# Exploring substitutions in a nanobody against a DNA ligase BRCT domain

The target is the BRCT domain of DNA ligase from Mycoplasmopsis synoviae.

Target sequence: KKSSKLNNLNFAITGSLSISRDEFKKIILDNGGIFSNSVSKNTSYLISNSKENSTKIKKALENNIKVITEEEFHNLLKEENA

Starting nanobody: QLQLVESGGGLVQAGGSMRLSCAASGSIINYVMGWHRQAPGKQRELVAAIWDDITLYDDSVKGRFTISRDNTKNTVYLQMNSLKVEDTAVYYCARTNIVNNVKRDYWGQGTQVTVSS

Computed backbone of the complex, before any changes:
């Protein structure tokens, strides 16, 4: 509703964030994005602030999914907060 | 816009070694880079992938193949040791990109690896 900047982009999350998961999911949804609990071939980005070898990071490697940090996610929005 | 160019393939005897290179036309930093292979009549399959210092290998090549990268040359390598006839395939380098919110898988042209008995 706030924007369409993330339209059609599918996000998964692993590890700790600077805000709660629910708050982060809301940002994704408010900007037209999709949140998924697991990584699949449909995933656009996996958000992780850590370079730890997690199950979701392994799945991202398996499916050739780009891993980005919280900072890089916010760069996708570039615009003012929604 | 992104180009991936594989090189280093050829003919090798079983038990031998070979090193493949994948040169990218842009930065590989923070991308998952992968090596895949396709044998005649078979589906393309993941061989190895790397992101930062994290690596993943298919069970069939674990202990024999090593993926690595050189960020200053935007190049990913696959060191293949103890090669077997079943490793014969076209090897492809791969990366995903997102352009205008559309996910695109980028593949190189492939390089043939033939392992003779």
């Amino acid at each position: 509703k706030k924007s369409s900047k993330l339209n059609n982009l599918n996000f998964a999350i692993t590890g700790s964030l600077s805000i709660s998961r629910d708050e982060f999911k809301k940002i994704i949804l408010d900007n037209g994005g999709i949140f998924s609990n697991s990584v699949s071939k449909n995933t656009s980005y996996l958000i992780s602030n850590s370079k730890e070898n997690s199950t979701k990071i392994k799945k991202a490697l398996e499916n050739n999914i780009k891993v980005i940090t919280e900072e890089e996610f916010h760069n996708l929005l570039k615009e003012e907060n929604a | 816009q992104l180009q991936l160019v594989e090189s280093g393939g050829g003919l090798v005897q079983a038990g031998g070694s070979m090193r493949l290179s994948c040169a990218a036309s842009g930065s590989i930093i923070n991308y998952v880079m992968g090596w895949h292979r396709q044998a005649p009549g078979k589906q393309r399959e993941l061989v190895a992938a790397i992101w930062d210092d994290i690596t993943l290998y298919d069970d069939s090549v674990k202990g024999r193949f090593t993926i690595s990268r050189d960020n200053t040359k935007n190049t990913v390598y696959l060191q293949m040791n103890s090669l077997k006839v079943e490793d014969t395939a076209v090897y492809y380098c791969a990366r995903t990109n997102i352009v205008n919110n559309v996910k695109r898988d980028y593949w190189g042209q492939g390089t043939q690896v033939t392992v003779s008995s």

All structures here are computer models, and all binding effects are predicted from them rather than measured.

## 1. N101H

The first variant carries N101H in the nanobody's CDR3, and the predicted verdict is destabilizing for binding. N101 hydrogen-bonds to the backbone of target K5 and N7 and rests against target L9. With histidine, no reliable binding arrangement emerges. The ring may be unable to reproduce the small amide's hydrogen bonds. The starting design remains the parent sequence.

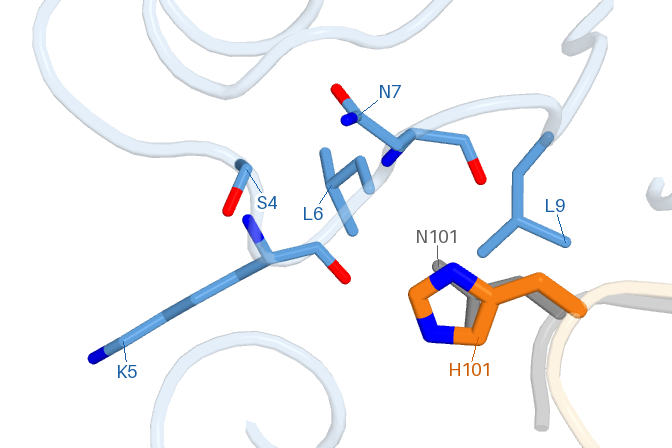
N101H near target K5, N7 and L9, with the old side chain gray, the new one orange and target residues blue. Dashes in these pictures mark polar contacts in a single prediction; the description keeps to bonds found in a majority of the models.

## 2. N97D and I98V

Predicted affinity after N97D and I98V in CDR3 stands above that of the parent sequence. N97 has no steady partner, whereas D97 forms a salt bridge with target K66. The shorter V98 keeps isoleucine's contact with target Y45 but gives up target S44. The new charge pair is a plausible source of the gain, although neither substitution is tested alone. Both carry forward.

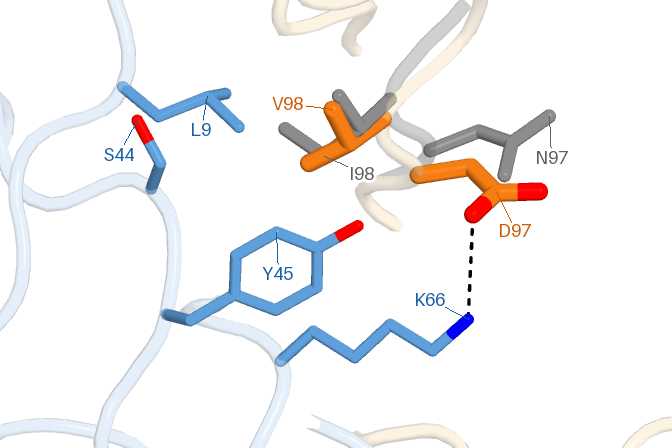
N97D and I98V with target S44, Y45 and K66.

## 3. I54E and L56W

When it comes to I54E and L56W in CDR2, modelled binding gets much worse. In the parent sequence, I54 lies against target N53 and I57, and L56 against the target's helical residues L61 and E62. The variant cannot be placed with confidence. A charge and a bulky ring may each sit poorly where aliphatic side chains fit, and neither is kept.

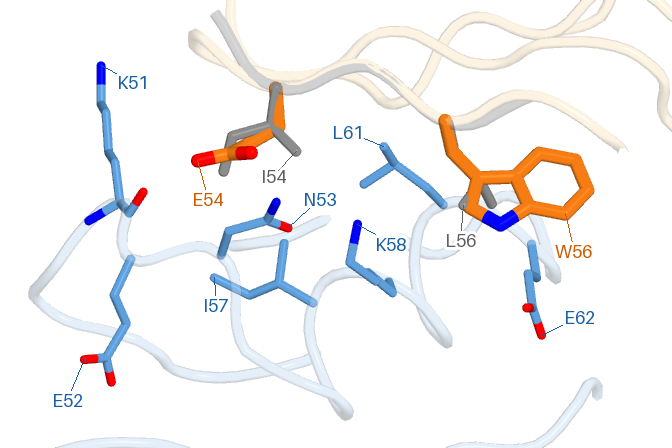
I54E and L56W laid onto the parent's pose, near target N53, I57, L61 and E62.

## 4. W51Y

Scoring of W51Y in CDR2 places its predicted binding about level with the parent sequence. Tyrosine retains tryptophan's contacts with target K51, L61 and V67 but no longer reaches target I57, while binder V98 picks up target S44. A smaller aromatic ring seems able to do most of the work here. Without a clear gain, W51 stays.

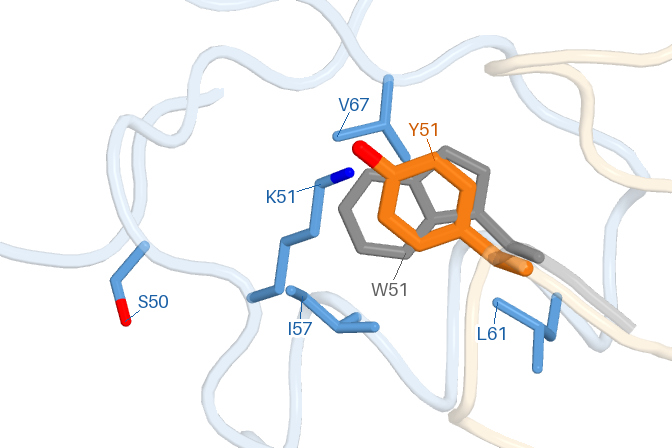
W51Y among target K51, I57, L61 and V67.

## 5. V32I and T96I

If V32I in CDR1 and T96I in CDR3 are introduced, the expected result is severely impaired binding. V32 touches target L61, and T96 sits against target N64, hydrogen-bonding to its backbone and side chain. The variant yields no trustworthy complex. Both substitutions add bulk and one removes a hydroxyl, so crowding or lost hydrogen bonds could be responsible. The pair is discarded.

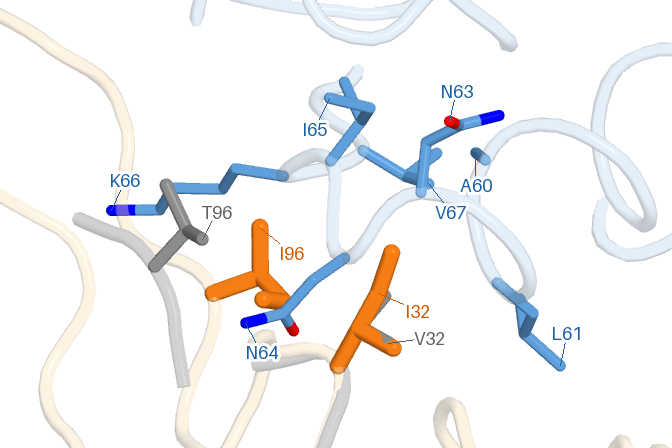
V32I and T96I superimposed on the parent's pose, beside target L61 and N64.

## 6. V32P

For V32P, the computed verdict is strongly destabilizing for binding. Proline keeps valine's contact with target L61 and adds target K66. Binder L56 and T96 also gain contacts with target K58 and I65, respectively, although T96 loses a hydrogen bond to target N64.

These changes hardly explain so large a drop. Proline restricts the backbone and lacks an amide hydrogen, so it may distort CDR1. Valine is retained.

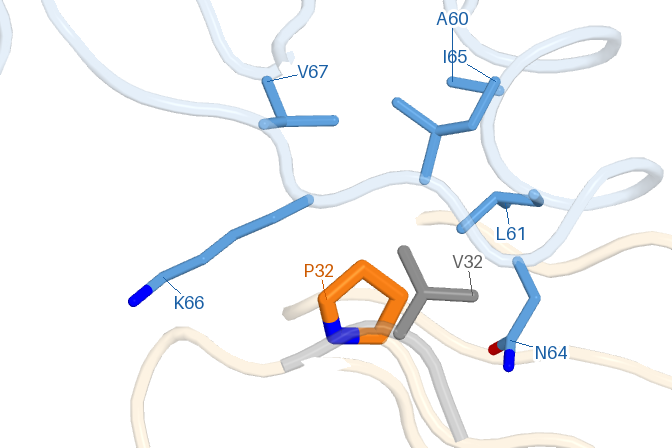
V32P with target L61, N64 and K66.

## 7. N30W

Predicted affinity after N30W in CDR1 stands far below that of the parent sequence. Asparagine and tryptophan alike only graze target K66, V67 and E72, so the large ring finds no substantial new packing. The contacts leave the penalty unexplained, and N30 stays.

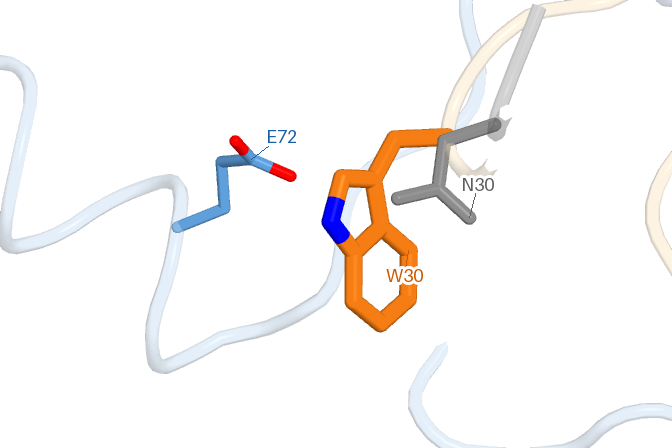
N30W beside target E72.

## 8. D105L

With D105L in CDR3, modelled binding gets better. Aspartate makes no lasting contact, but leucine settles against target N64. Binder T96 trades its hydrogen bonds to N64 for packing on target I65 and K66, and binder I54 loses target N53.

Replacing an unpaired charge with a nonpolar contact apparently outweighs those losses, a reminder that some hydrogen bonds are expendable. D105L joins the parent sequence.

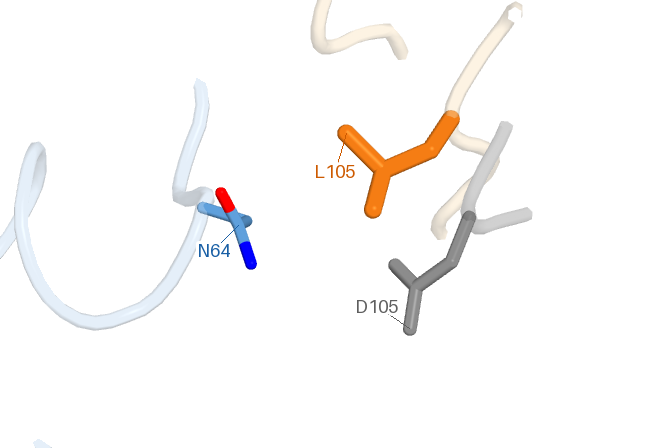
D105L beside target N64.

## 9. Y31D and N101Y

Scoring of Y31D in CDR1 with N101Y places predicted binding far below the parent sequence. D31 replaces tyrosine's packing on target K66 with a salt bridge, but binder D97 loses its own bridge to that lysine, and binder R95 brings a positive charge close to it. Y101 keeps target L9 while losing the backbone hydrogen bonds to target K5 and N7.

The variant thus appears to swap one salt bridge for another while sacrificing an anchor. Neither substitution is adopted.

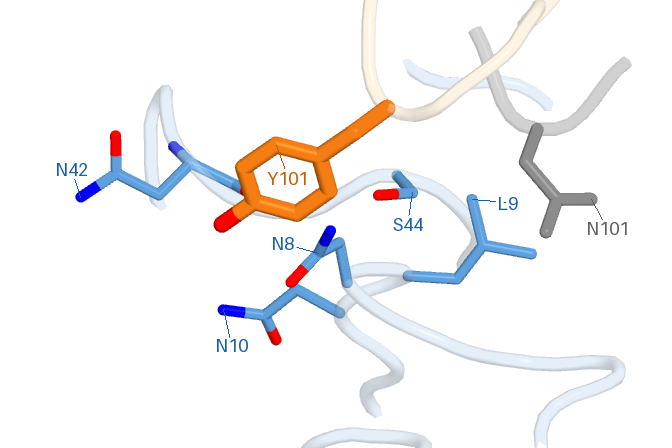
N101Y near target N8, L9 and N10, with the parent laid onto the variant's pose.

## 10. N101T

If N101T is introduced, binding is expected to be impaired. Threonine touches target N8 and L9 but makes neither of asparagine's bonds to the backbone of target K5 and N7. Binder W51 and K103 also lose target L61 and S44, respectively. Being small and polar seems insufficient here, which suggests that the amide's reach and geometry matter. N101 remains.

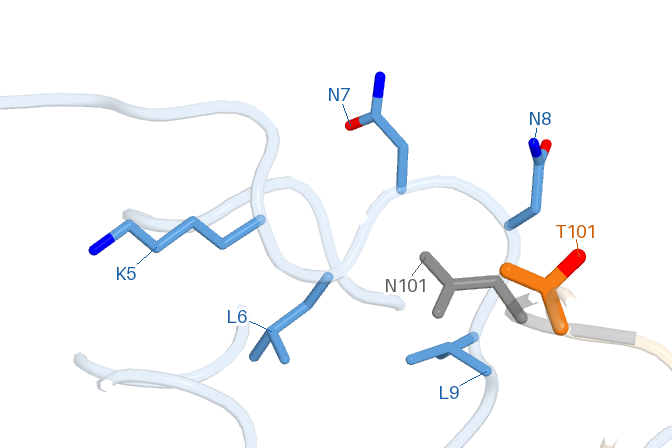
N101T with target K5, N7, N8 and L9.

## 11. T96A

The next variant carries T96A, and the predicted verdict is stabilizing for binding. Alanine keeps the contact with target N64 and lets go of target I65 and K66. Over in CDR2, I54 regains target N53, and T55 forms a backbone hydrogen bond with target K58.

Threonine's hydrogen bonds are already absent in this parent sequence, so trimming it may cost little and let the nanobody seat better. T96A carries forward.

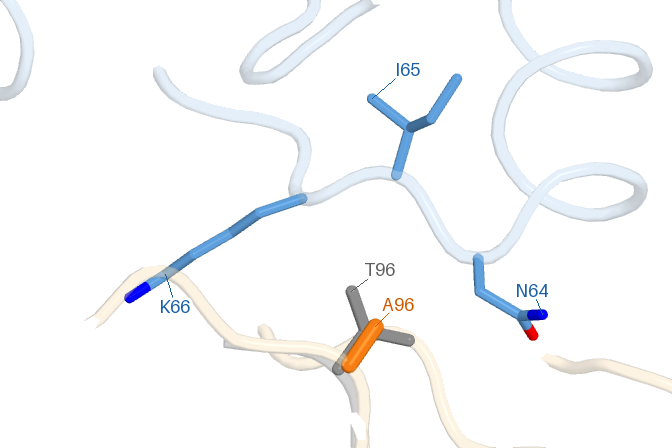
T96A with target N64, I65 and K66.

## 12. Y31T, L56V, D97N and L105K

Computed affinity after Y31T, L56V, D97N and L105K stands below that of the parent sequence. Target K66 loses both the packing of binder Y31 and the salt bridge from binder D97, and the new K105 only brushes target N64. V56 preserves leucine's contacts with target K58, L61 and E62, though the neighboring T55 loses its hydrogen bond. Any of these losses could contribute, and the set is dropped.

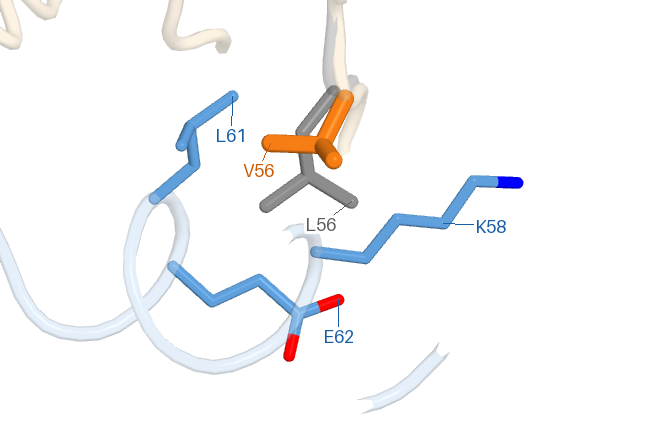
L56V with target K58, L61 and E62.

## 13. I54R and N101D

When it comes to I54R and N101D, predicted binding gets much worse, and no dependable pose is found. I54 normally lies against target N53, I57 and K58, where arginine would bring positive charge near a lysine. Aspartate at binder position 101 resembles asparagine in shape but cannot donate side-chain hydrogen bonds to the target backbone. Either could be harmful, and the parent sequence is unchanged.

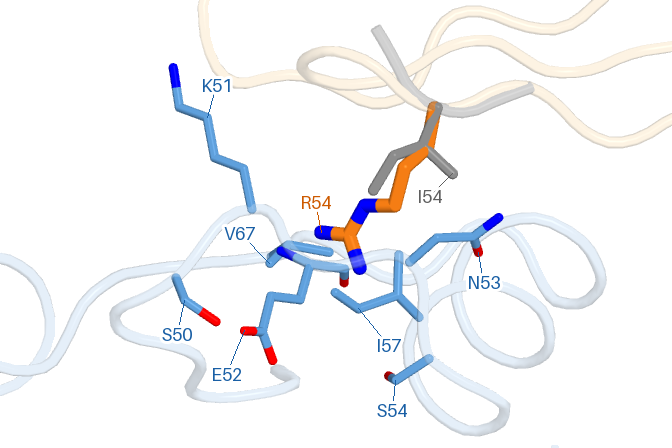
I54R laid onto the parent's pose, near target K51, N53 and I57.

## 14. I50L, I54V, L56M and L105F

Scoring of I50L, I54V, L56M and L105F puts modelled binding far below the parent sequence. Binder position 50 still only skims target L61, and F105 meets target N64 as leucine does. V54 keeps target I57 but exchanges N53 and K58 for L61, and M56 also loses target K58.

All the replacements are hydrophobic, so shape probably matters as well as polarity, though no single substitution can be blamed. None is kept.

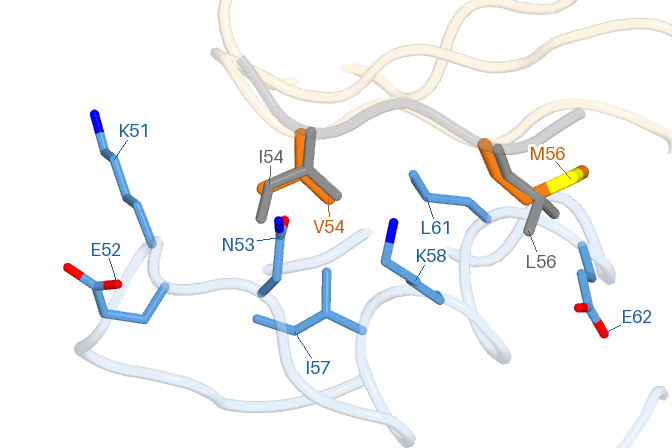
I54V and L56M with target N53, I57, K58, L61 and E62.

## 15. W51Y, I54G, T55S and L56M

If W51Y, I54G, T55S and L56M are introduced together, the prediction is a large impairment of binding. The original CDR2 residues cover target K51, N53, I57, K58, L61, E62 and V67, and the variant has no convincing placement. Glycine removes a packing side chain and loosens the backbone, making it a reasonable but unproven suspect. The parent sequence stands.

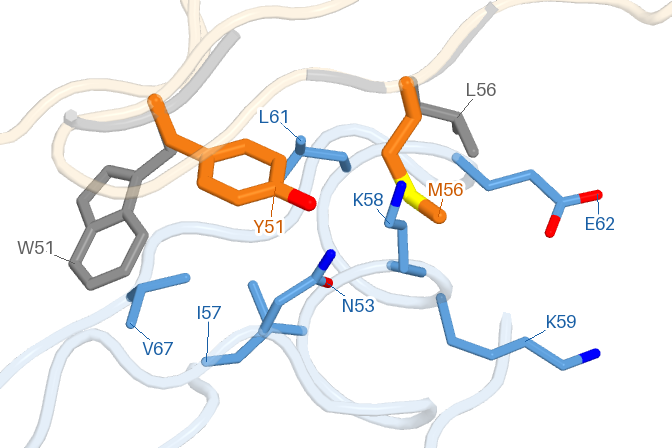
W51Y and L56M superimposed on the parent's pose, near target I57, K58, L61, E62 and V67.

## 16. W51Y

For W51Y alone, now in a parent sequence containing A96 and L105, the computed verdict is roughly neutral for binding. Tyrosine again holds target K51, L61 and V67 while giving up I57. This suggests that the preceding variant's drop comes from its other substitutions or from the combination. W51 is retained.

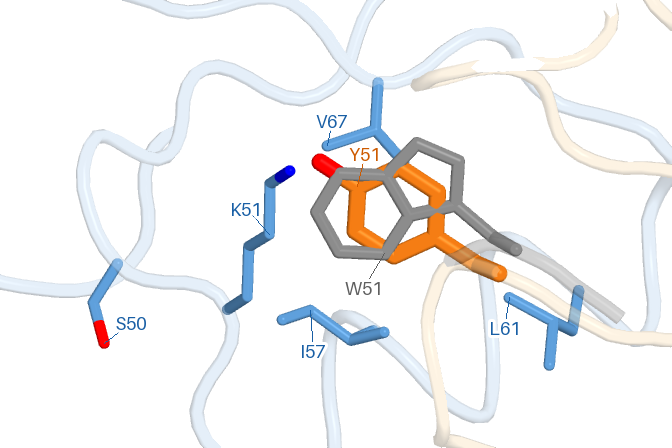
W51Y with target K51, I57, L61 and V67.

## 17. I29S, Y31E, W51Y and D52W

Predicted affinity after I29S, Y31E, W51Y and D52W stands above that of the parent sequence. In CDR1, position 29 has no steady contact before or after, while E31 takes over the salt bridge to target K66 from binder D97. In CDR2, Y51 touches only target L61 and V67, and W52 lies against target K51 without aspartate's salt bridge.

Elsewhere, binder N30 gains a hydrogen bond to target E72, and binder V32 and A96 reach target V67 and I65, respectively. Binder K103 loses its hold on target T43 and S44. The benefit may come from this overall resettling and cannot be assigned to one substitution. All four carry forward.

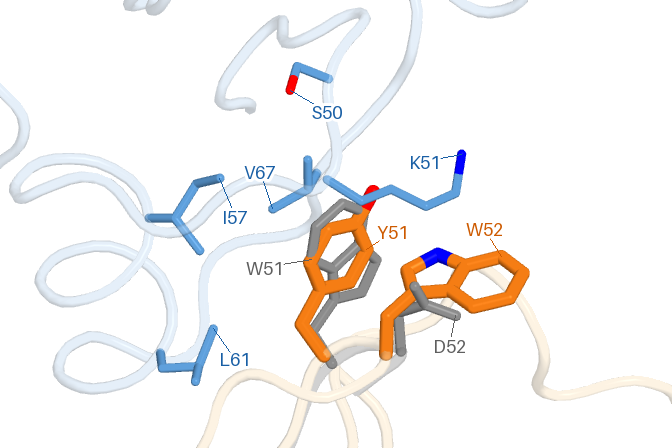
W51Y and D52W with target K51, L61 and V67.

## 18. Y51W

With the reversal Y51W, modelled binding stays about where it was. Tryptophan recovers target K51 and I57 in addition to L61 and V67, yet the wider contact brings no clear benefit. The preceding gain therefore probably owes little to tyrosine itself. The parent sequence keeps Y51.

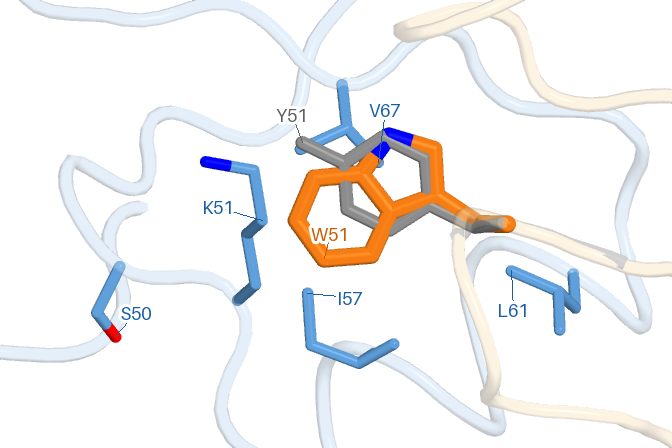
Y51W among target K51, I57, L61 and V67.

## 19. I54F and D97N

Scoring of I54F and D97N places predicted binding below the parent sequence. F54 keeps target I57 and gains K51, but loses N53 and K58. Binder position 97 has only a glancing contact with target K66 either way, yet binder R95 now comes close to that lysine. D97 may help offset positive charge even without a salt bridge, or the phenyl ring may fit poorly. Neither substitution is kept.

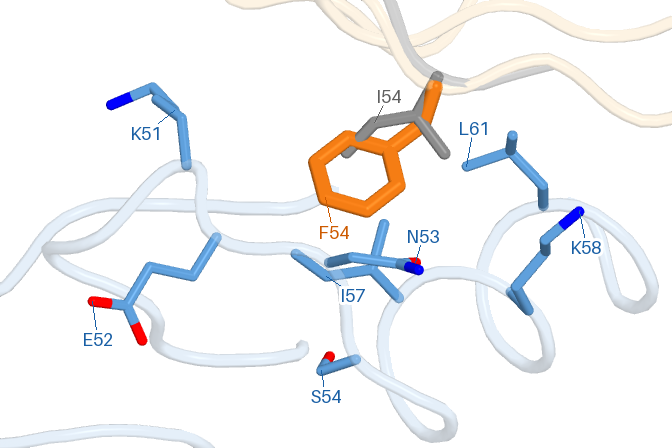
I54F with target K51, N53, I57 and K58.

## The resulting design and what the target favors

The best design overall is variant 17, which differs from the start by I29S, Y31E, W51Y, D52W, T96A, N97D, I98V and D105L. Its predicted binding is far better than the starting nanobody's, and its interface is modelled with confidence.

Final sequence: QLQLVESGGGLVQAGGSMRLSCAASGSISNEVMGWHRQAPGKQRELVAAIYWDITLYDDSVKGRFTISRDNTKNTVYLQMNSLKVEDTAVYYCARADVVNNVKRLYWGQGTQVTVSS

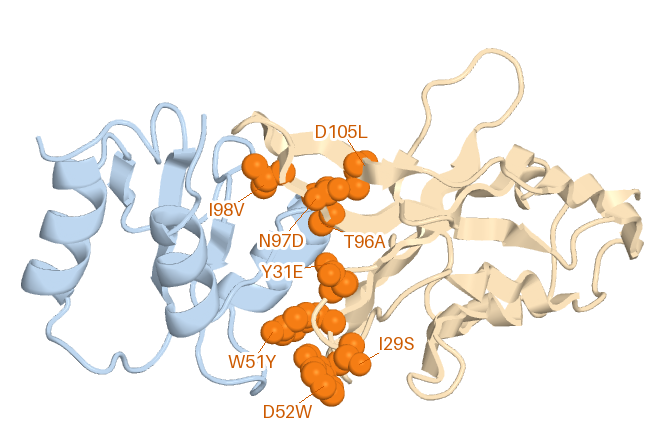
The final complex, with the target pale blue, the binder pale orange and side chains that differ from the start as orange spheres.

The predictions favor a closely fitted hydrophobic surface over target I57, K58, L61 and V67, supplied by binder V32, I54, L56 and an aromatic residue at 51, where tyrosine and tryptophan serve about equally. Every variant altering binder 54 or 56 fares worse, although each carries other substitutions too.

In CDR3, they favor asparagine at 101 for bonding to the backbone of target K5 and N7, along with a small alanine at 96 and a nonpolar leucine at 105 against target N64. Acidic side chains at binder 31 and 97 appear to suit target K66, while binder W52 and V98 rest on target K51 and Y45, respectively. Support for those four comes only from combined substitutions.

The predictions argue against replacing binder N101, placing proline at 32 or tryptophan at 30, and, less certainly, adding charge at 54 or removing it at 97.